# Side-chain replacements in a nanobody designed against dinitrogenase iron-molybdenum cofactor

Target, a bacterial dinitrogenase iron-molybdenum cofactor protein: MKVAFAIEAGDGLNAQVCPNFGRAPRFLIVDSKDNSTEVLENKAAQEAHGAGTGAAAMISKHGVQAIVAGRFGPKAFDALSAAEIAMYEAPADQTVKTVLVQIQAGTLKKL

Starting nanobody, numbered sequentially along its chain: QVQLVESGGGLVQPGRSLRLSCAASGYTLAPIQMAWYRQAPGKQRELVASIFTDGTTNYADSVKGRFTISRDNGKNTVYLQMNSLKPEDTAVYYCNVLLVDYWGQGTQVTVSS

Predicted structure:
Amino acid sequence: MKVAFAIEAGDGLNAQVCPNFGRAPRFLIVDSKDNSTEVLENKAAQEAHGAGTGAAAMISKHGVQAIVAGRFGPKAFDALSAAEIAMYEAPADQTVKTVLVQIQAGTLKKL
Amino acid sequence: QVQLVESGGGLVQPGRSLRLSCAASGYTLAPIQMAWYRQAPGKQRELVASIFTDGTTNYADSVKGRFTISRDNGKNTVYLQMNSLKPEDTAVYYCNVLLVDYWGQGTQVTVSS
Repeated sequence: MKVAFAIEAGDGLNAQVCPNFGRAPRFLIVDSKDNSTEVLENKAAQEAHGAGTGAAAMISKHGVQAIVAGRFGPKAFDALSAAEIAMYEAPADQTVKTVLVQIQAGTLKKL
Repeated sequence: QVQLVESGGGLVQPGRSLRLSCAASGYTLAPIQMAWYRQAPGKQRELVASIFTDGTTNYADSVKGRFTISRDNGKNTVYLQMNSLKPEDTAVYYCNVLLVDYWGQGTQVTVSS
């Protein structure tokens, strides 16, 4: 299973969750199958329009099953839903590590 | 192919201790997080304790101060030291790794007079 996190600048699992999915500077992809992490730069974040759908397309290409961010815009929501990618909302000031515990405990809000 | 093998369960009297072990195989890198869950009859499976590769730990409130999770990253093995056991701790204990959607057989822990 691959889970992506919209993150601010930061150090891997200690990076903070970004409040906006489409405008996040980076994504951290955690792959539970091989227990690896990968950082993606979000090229769509700089676009005047379509940042959310551009980010969704990029995430979809990496075979991600779930995505975590502070919030999702309506176009991003639609694109991620169409790609059958689960969406989780997390408070923006929490770290990836904290959110991973919440997902594992079943206490994180799933849209 | 990843495999998780739990061991160390048993029947013990209240106040006694047990140490559970879990070996995770099939990983090239040490699992980012390893965790213990438990499921009592008729209840949902719950997170008991977790540990990250950097040693960061988390505990359910019901076991804080009594249970200790530790890991050996070189062996991909996690341990759960369970002290001051109570009847309420009776459950099947499962280990798991980050975001895995399959479960092993677990190991039964029964705390009873």

Every structure and binding outcome below is a computed prediction, not a measurement.

## CDR1 and CDR2

With L29S+S50L made in the starting nanobody, predicted binding to the target went up. The start could not be placed reliably on the target, whereas this mutant could. In CDR2, L50 lay against V101 of a target helix, a natural pairing of aliphatic side chains, while S29 in CDR1 grazed target loop residue D34. The leucine contact offered a plausible explanation, but the two replacements were not separated. Both were carried forward in the running best.

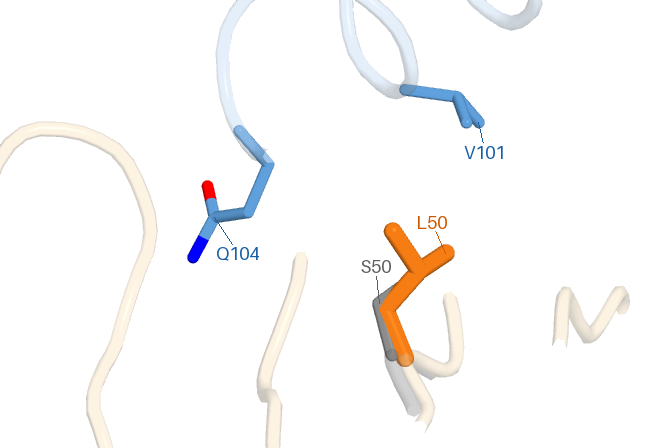
S50L is shown with target V101 and Q104, with the old side chain in gray, the new one in orange and target residues in blue. The close-ups each come from a single predicted structure, whose polar contacts are dashed; some don't hold up in repeat predictions, and the text doesn't count them.

Carrying S29A, the binder was predicted to bind about as before. Removing the hydroxyl ended the faint contact with target D34, and alanine found no lasting partner. The serine side chain therefore seemed to contribute little at this stage. The running best kept S29.

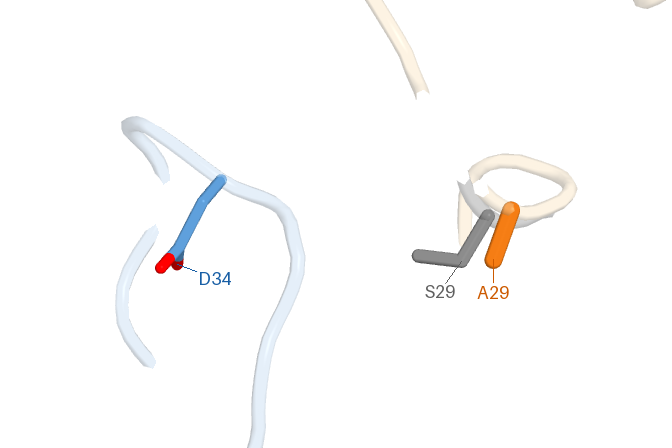
S29A is shown with target D34.

## CDR3 and the target surface around Q104

The modelled interaction of the L98N+L99Y mutant lost strength against the running best. In CDR3, L98 had rested on target L100 and Q104, while L99 had contacted target V3 and S32 and made a backbone hydrogen bond to the latter. The mutant had no dependable binding geometry. Either a polar amide at 98 or a larger ring at 99 could have disturbed this partly hydrophobic contact, and the pair was discarded.

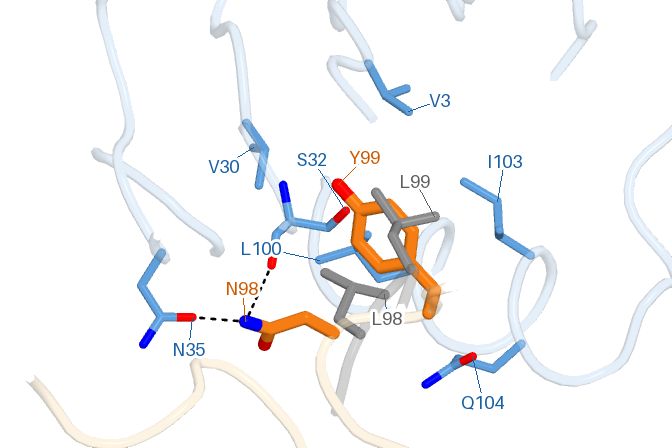
L98N+L99Y is shown with target residues including V3, S32, L100 and Q104.

When A35Y was made in CDR1, predicted binding went down. The alanine had only brushed target Q104, whereas the tyrosine lay against it and formed a hydrogen bond. These added contacts did not explain the decline, although the ring may have been too bulky for its surroundings. A35 was retained.

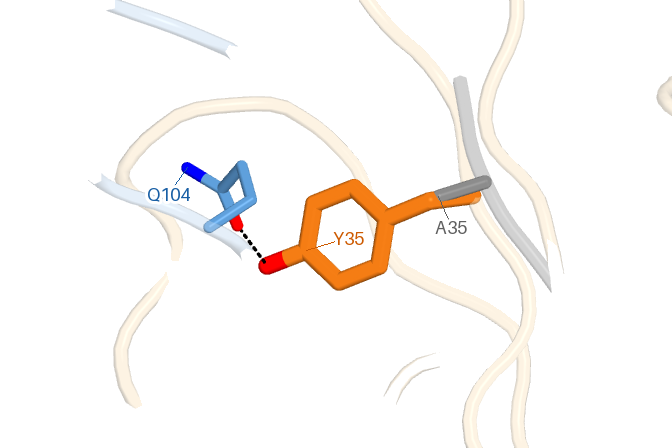
A35Y is shown with target Q104.

## CDR1 and CDR2 along the target helix

Bearing F52K+N58H, the binder was expected to bind the target far less readily. In CDR2, F52 had covered target K97, L100 and V101, and N58 had also touched V101. The model could no longer settle on a bound arrangement. Lysine would put a positive charge beside target K97 and remove an aromatic surface from the helix, but the histidine might also have contributed. Neither replacement was kept.

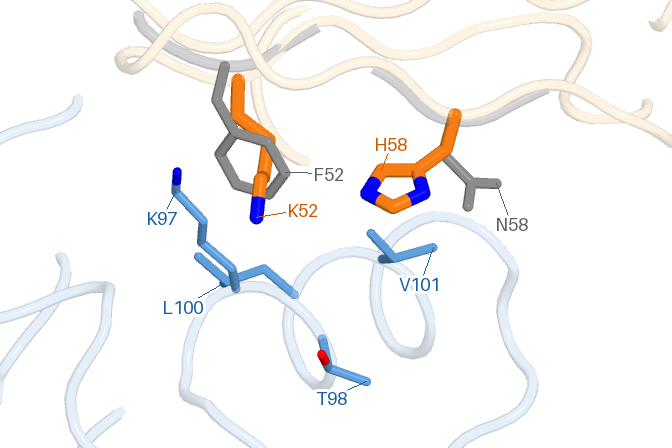
F52K+N58H is shown laid onto the earlier design's pose, with target K97, T98, L100 and V101.

The interaction computed for A30S+L50S was weaker than that of the running best. A30 in CDR1 had made only marginal contact with target N35, while L50 had sat against target V101. With serine back at 50, the binder's placement became uncertain, as it had been at the start. This was consistent with a need for a hydrophobic side chain there, though A30S was not tested alone. The running best was unchanged.

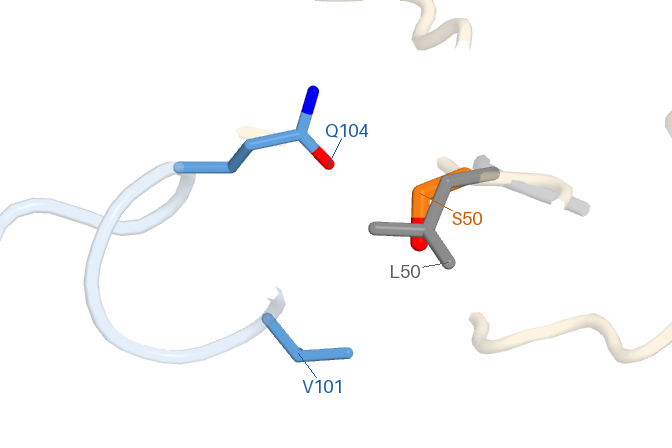
L50S is shown with target V101 and Q104.

With Q33L made in CDR1, predicted binding rose sharply. Both glutamine and leucine lay against target Q104, so the partner at this position stayed the same. Elsewhere, the backbone of binder L99 gained a hydrogen bond to Q104. Leucine may have fitted the nonpolar stem of that target side chain while leaving its amide available to CDR3. The mutant became the running best.

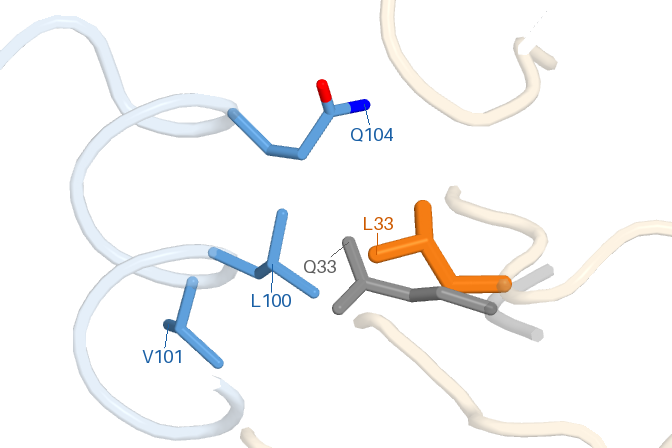
Q33L is shown with target L100, V101 and Q104.

Carrying D54T in CDR2, the binder was predicted to bind less readily. The aspartate had formed a salt bridge with target K97, and threonine offered a neutral hydrogen bond in its place. Since the partner was preserved, the loss suggested that the negative charge itself mattered opposite this lysine. D54 stayed.

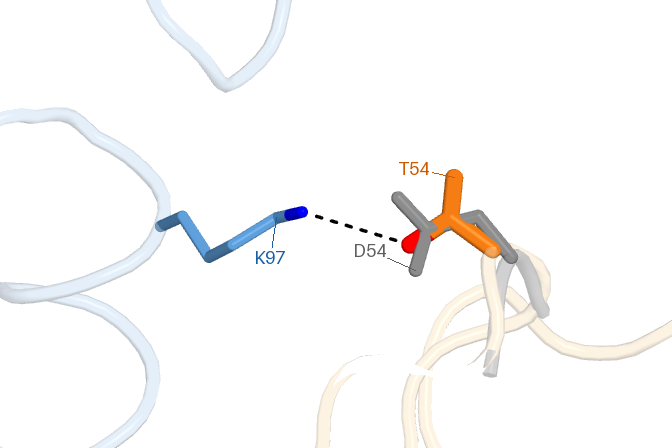
D54T is shown with target K97.

The modelled interaction of F52G lost a great deal of strength against the running best. The phenylalanine had spanned target loop residue L13 and helix residues K97, L100 and V101. Glycine removed that whole surface and could also have loosened CDR2, and no reliable pose remained. This single replacement pointed to F52 as a hydrophobic anchor, in agreement with the earlier F52K+N58H result. It was not carried forward.

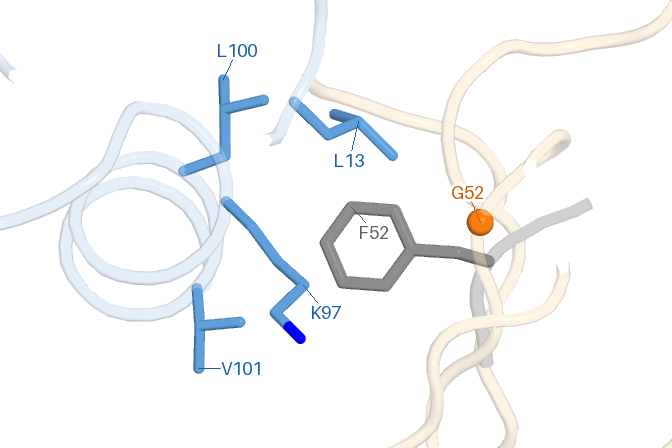
F52G is shown with target L13, K97, L100 and V101.

When I32H+D54W was made, predicted binding fell steeply. I32 in CDR1 had nestled against target N35 and hydrogen-bonded to it through the backbone, while D54 had paired with target K97. The mutant's position on the target was unresolved. Tryptophan could not supply the salt bridge, and histidine put a polar ring where a branched aliphatic group had been. Their separate costs were unknown, and both were dropped.

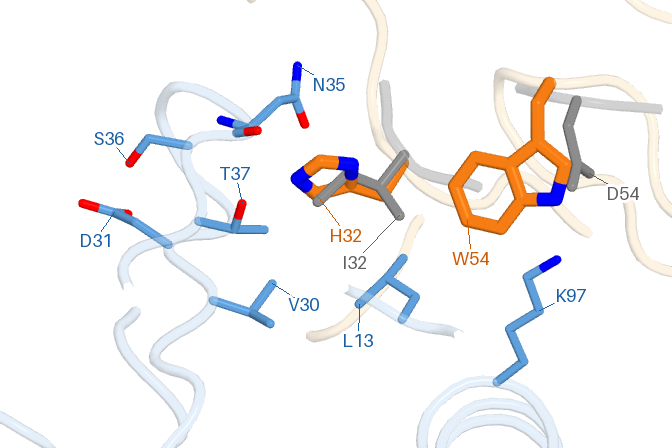
I32H+D54W is shown with target residues including V30, N35, S36 and K97.

## CDR3 and CDR1 at the target's strands and S32–N35 loop

Bearing L99Y alone, the binder was expected to bind the target more readily. The tyrosine kept the leucine's contacts with target M1, V3 and S32 and its backbone hydrogen bond to Q104. It also reached target L100 and hydrogen-bonded to the backbone of target strand residue V30, so both ring and hydroxyl appeared to be of use. Binder S29 gained hydrogen bonds with target D34 and N35, and binder L98 settled against target S32.

This mutant became the running best. The earlier decline with L98N+L99Y might thus have come from the asparagine, although that mutant also lacked Q33L.

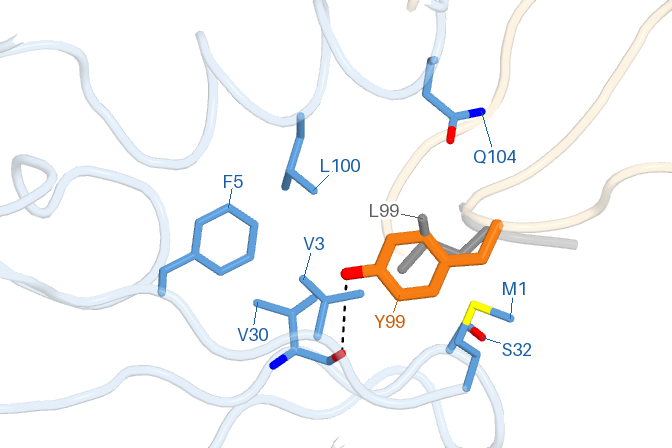
L99Y is shown with target residues including M1, V3, V30, S32, L100 and Q104.

The computed interaction of S29N roughly kept the strength of the running best. Like serine, asparagine hydrogen-bonded to the backbone of target D34 and used its own backbone to bond with target N35. Either small, neutral polar residue apparently served at this loop, and S29 was retained.

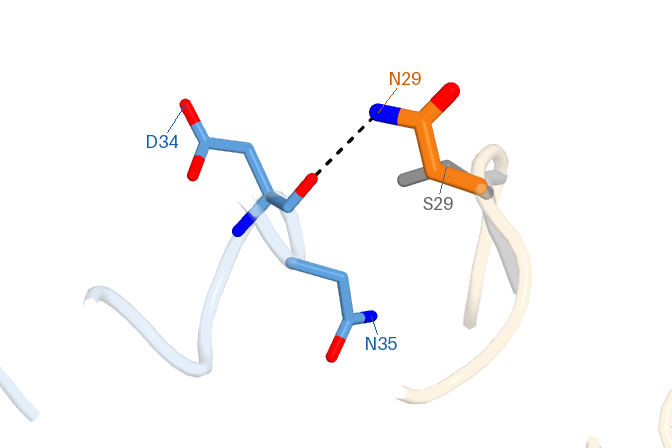
S29N is shown with target D34 and N35.

With Y27S+L98N made, predicted binding dropped markedly. Y27 in CDR1 had skimmed target S32 and N35, and serine kept only the slight N35 contact. N98 stayed against target S32, as leucine had, and added hydrogen bonds to its backbone and to target N35. Binder S29 and A30 also gained bonds to N35, and binder A35 met target Q104.

However, the hydrogen bonds from binder I32 to target N35, binder V97 to target Q104 and binder Y99 to target V30 were lost. The new polar contacts may have drawn the loops out of a better arrangement. Both mutants containing L98N had fared worse, but neither isolated it. The pair was set aside.

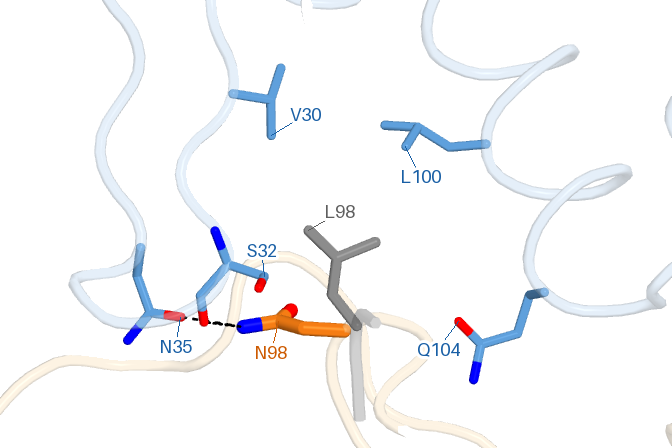
L98N is shown with target V30, S32, N35, L100 and Q104.

Carrying I32F, the binder was predicted to bind far less readily. Phenylalanine preserved the contact and backbone hydrogen bond with target N35 and spread onto target V30, S36 and T37, while binder L98 gained contact with target L100. Yet binder Y99 lost its bond to the V30 backbone. The ring may have crowded the site used by that tyrosine, a steric explanation that could also apply to the histidine tried earlier. I32 was kept.

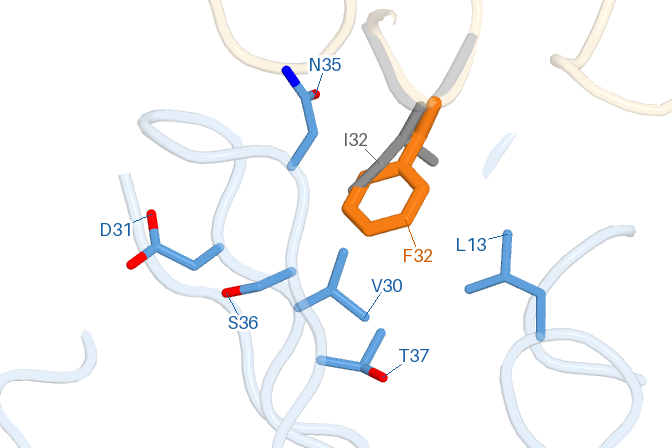
I32F is shown with target residues including V30, N35, S36 and T37.

The modelled interaction of S29E+Y99F was much weaker than that of the running best. Glutamate lost the serine's hydrogen bonds and only grazed target D34 and N35, perhaps repelled by the aspartate. F99 still contacted target M1, V3, S32 and L100, but had no hydroxyl for V30 and lost the backbone bond to Q104. Target Q104 also lost its contact with binder L50 and its bond with binder V97. New contacts from binder A30 to target N35 and binder L98 to target L100 evidently did not compensate. The loss could not be assigned to either replacement, and neither was adopted.

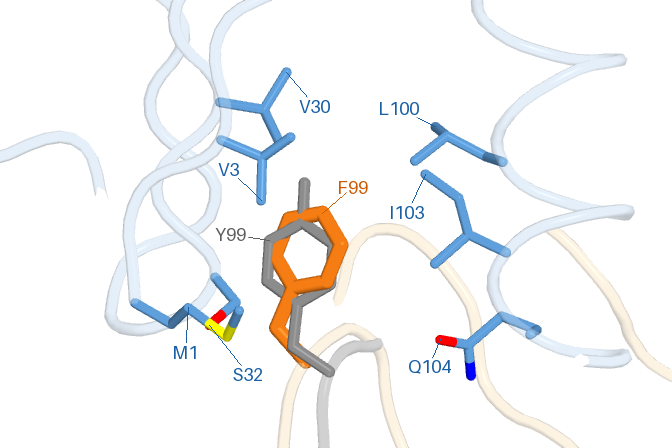
Y99F is shown with target residues including M1, V3, V30, S32, L100 and Q104.

When Y99V was made, predicted binding went down substantially. Valine kept the backbone hydrogen bond to target Q104 but lost the contacts with target M1, V3, S32 and L100 and the bond to V30. Binder S29 also lost its bond to target D34. The short, branched side chain probably could not reach the surface that tyrosine covered, and Y99 was retained.

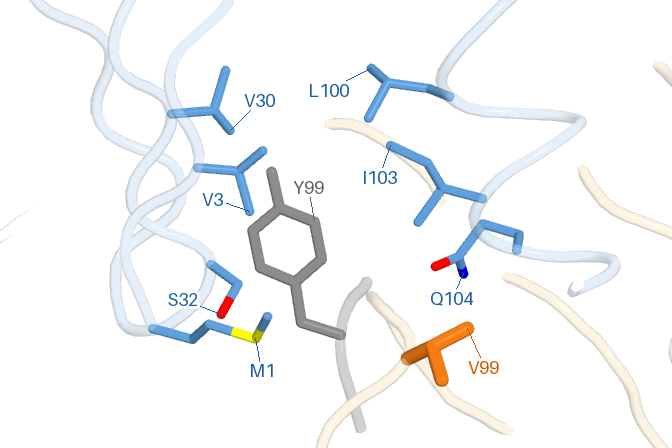
Y99V is shown with target residues including M1, V3, V30, S32, L100 and Q104.

## The overall interface

The best design carried L29S+Q33L+S50L+L99Y. It had a confidently modelled interface and was predicted to bind far better than the start.

Its sequence was: QVQLVESGGGLVQPGRSLRLSCAASGYTSAPILMAWYRQAPGKQRELVALIFTDGTTNYADSVKGRFTISRDNGKNTVYLQMNSLKPEDTAVYYCNVLYVDYWGQGTQVTVSS

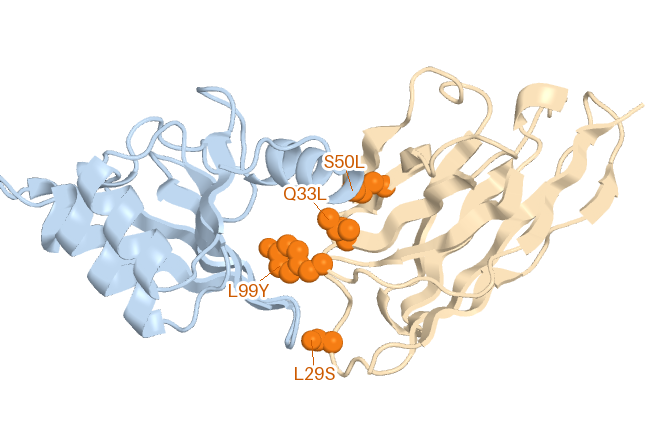
The whole final complex is shown with the target in pale blue, the binder in pale orange and the side chains that differ from the start as orange spheres.

Along the target helix, the predictions favored hydrophobic cover beside a complementary charge. Binder F52 supplied a broad ring over target L13, K97, L100 and V101, while leucines at 33 and 50 met target Q104, the latter also touching V101. Aspartate was preferred to threonine at 54, opposite target K97. Binder T56 and N58 and framework L47 contacted target K97, V101 and A105, respectively, and framework Y37 and the backbones of binder V97 and Y99 hydrogen-bonded to target Q104. Of these supporting residues, Y37, L47, T56 and V97 were never varied.

At the target's strands and neighboring loop, the predictions favored tyrosine at 99, with its ring against target M1, V3, S32 and L100 and its hydroxyl within reach of the V30 backbone. They preferred isoleucine at 32 and accepted serine or asparagine at 29. They disfavored aromatic bulk at 32 or 35, stripping the side chain from 52 and shrinking 99 to valine. Lysine at 52, glutamate at 29 and asparagine at 98 were also suspect, though each appeared only in paired replacements. Extra contacts brought no predicted benefit when they came at the expense of the hydrogen bonds to target V30 and Q104.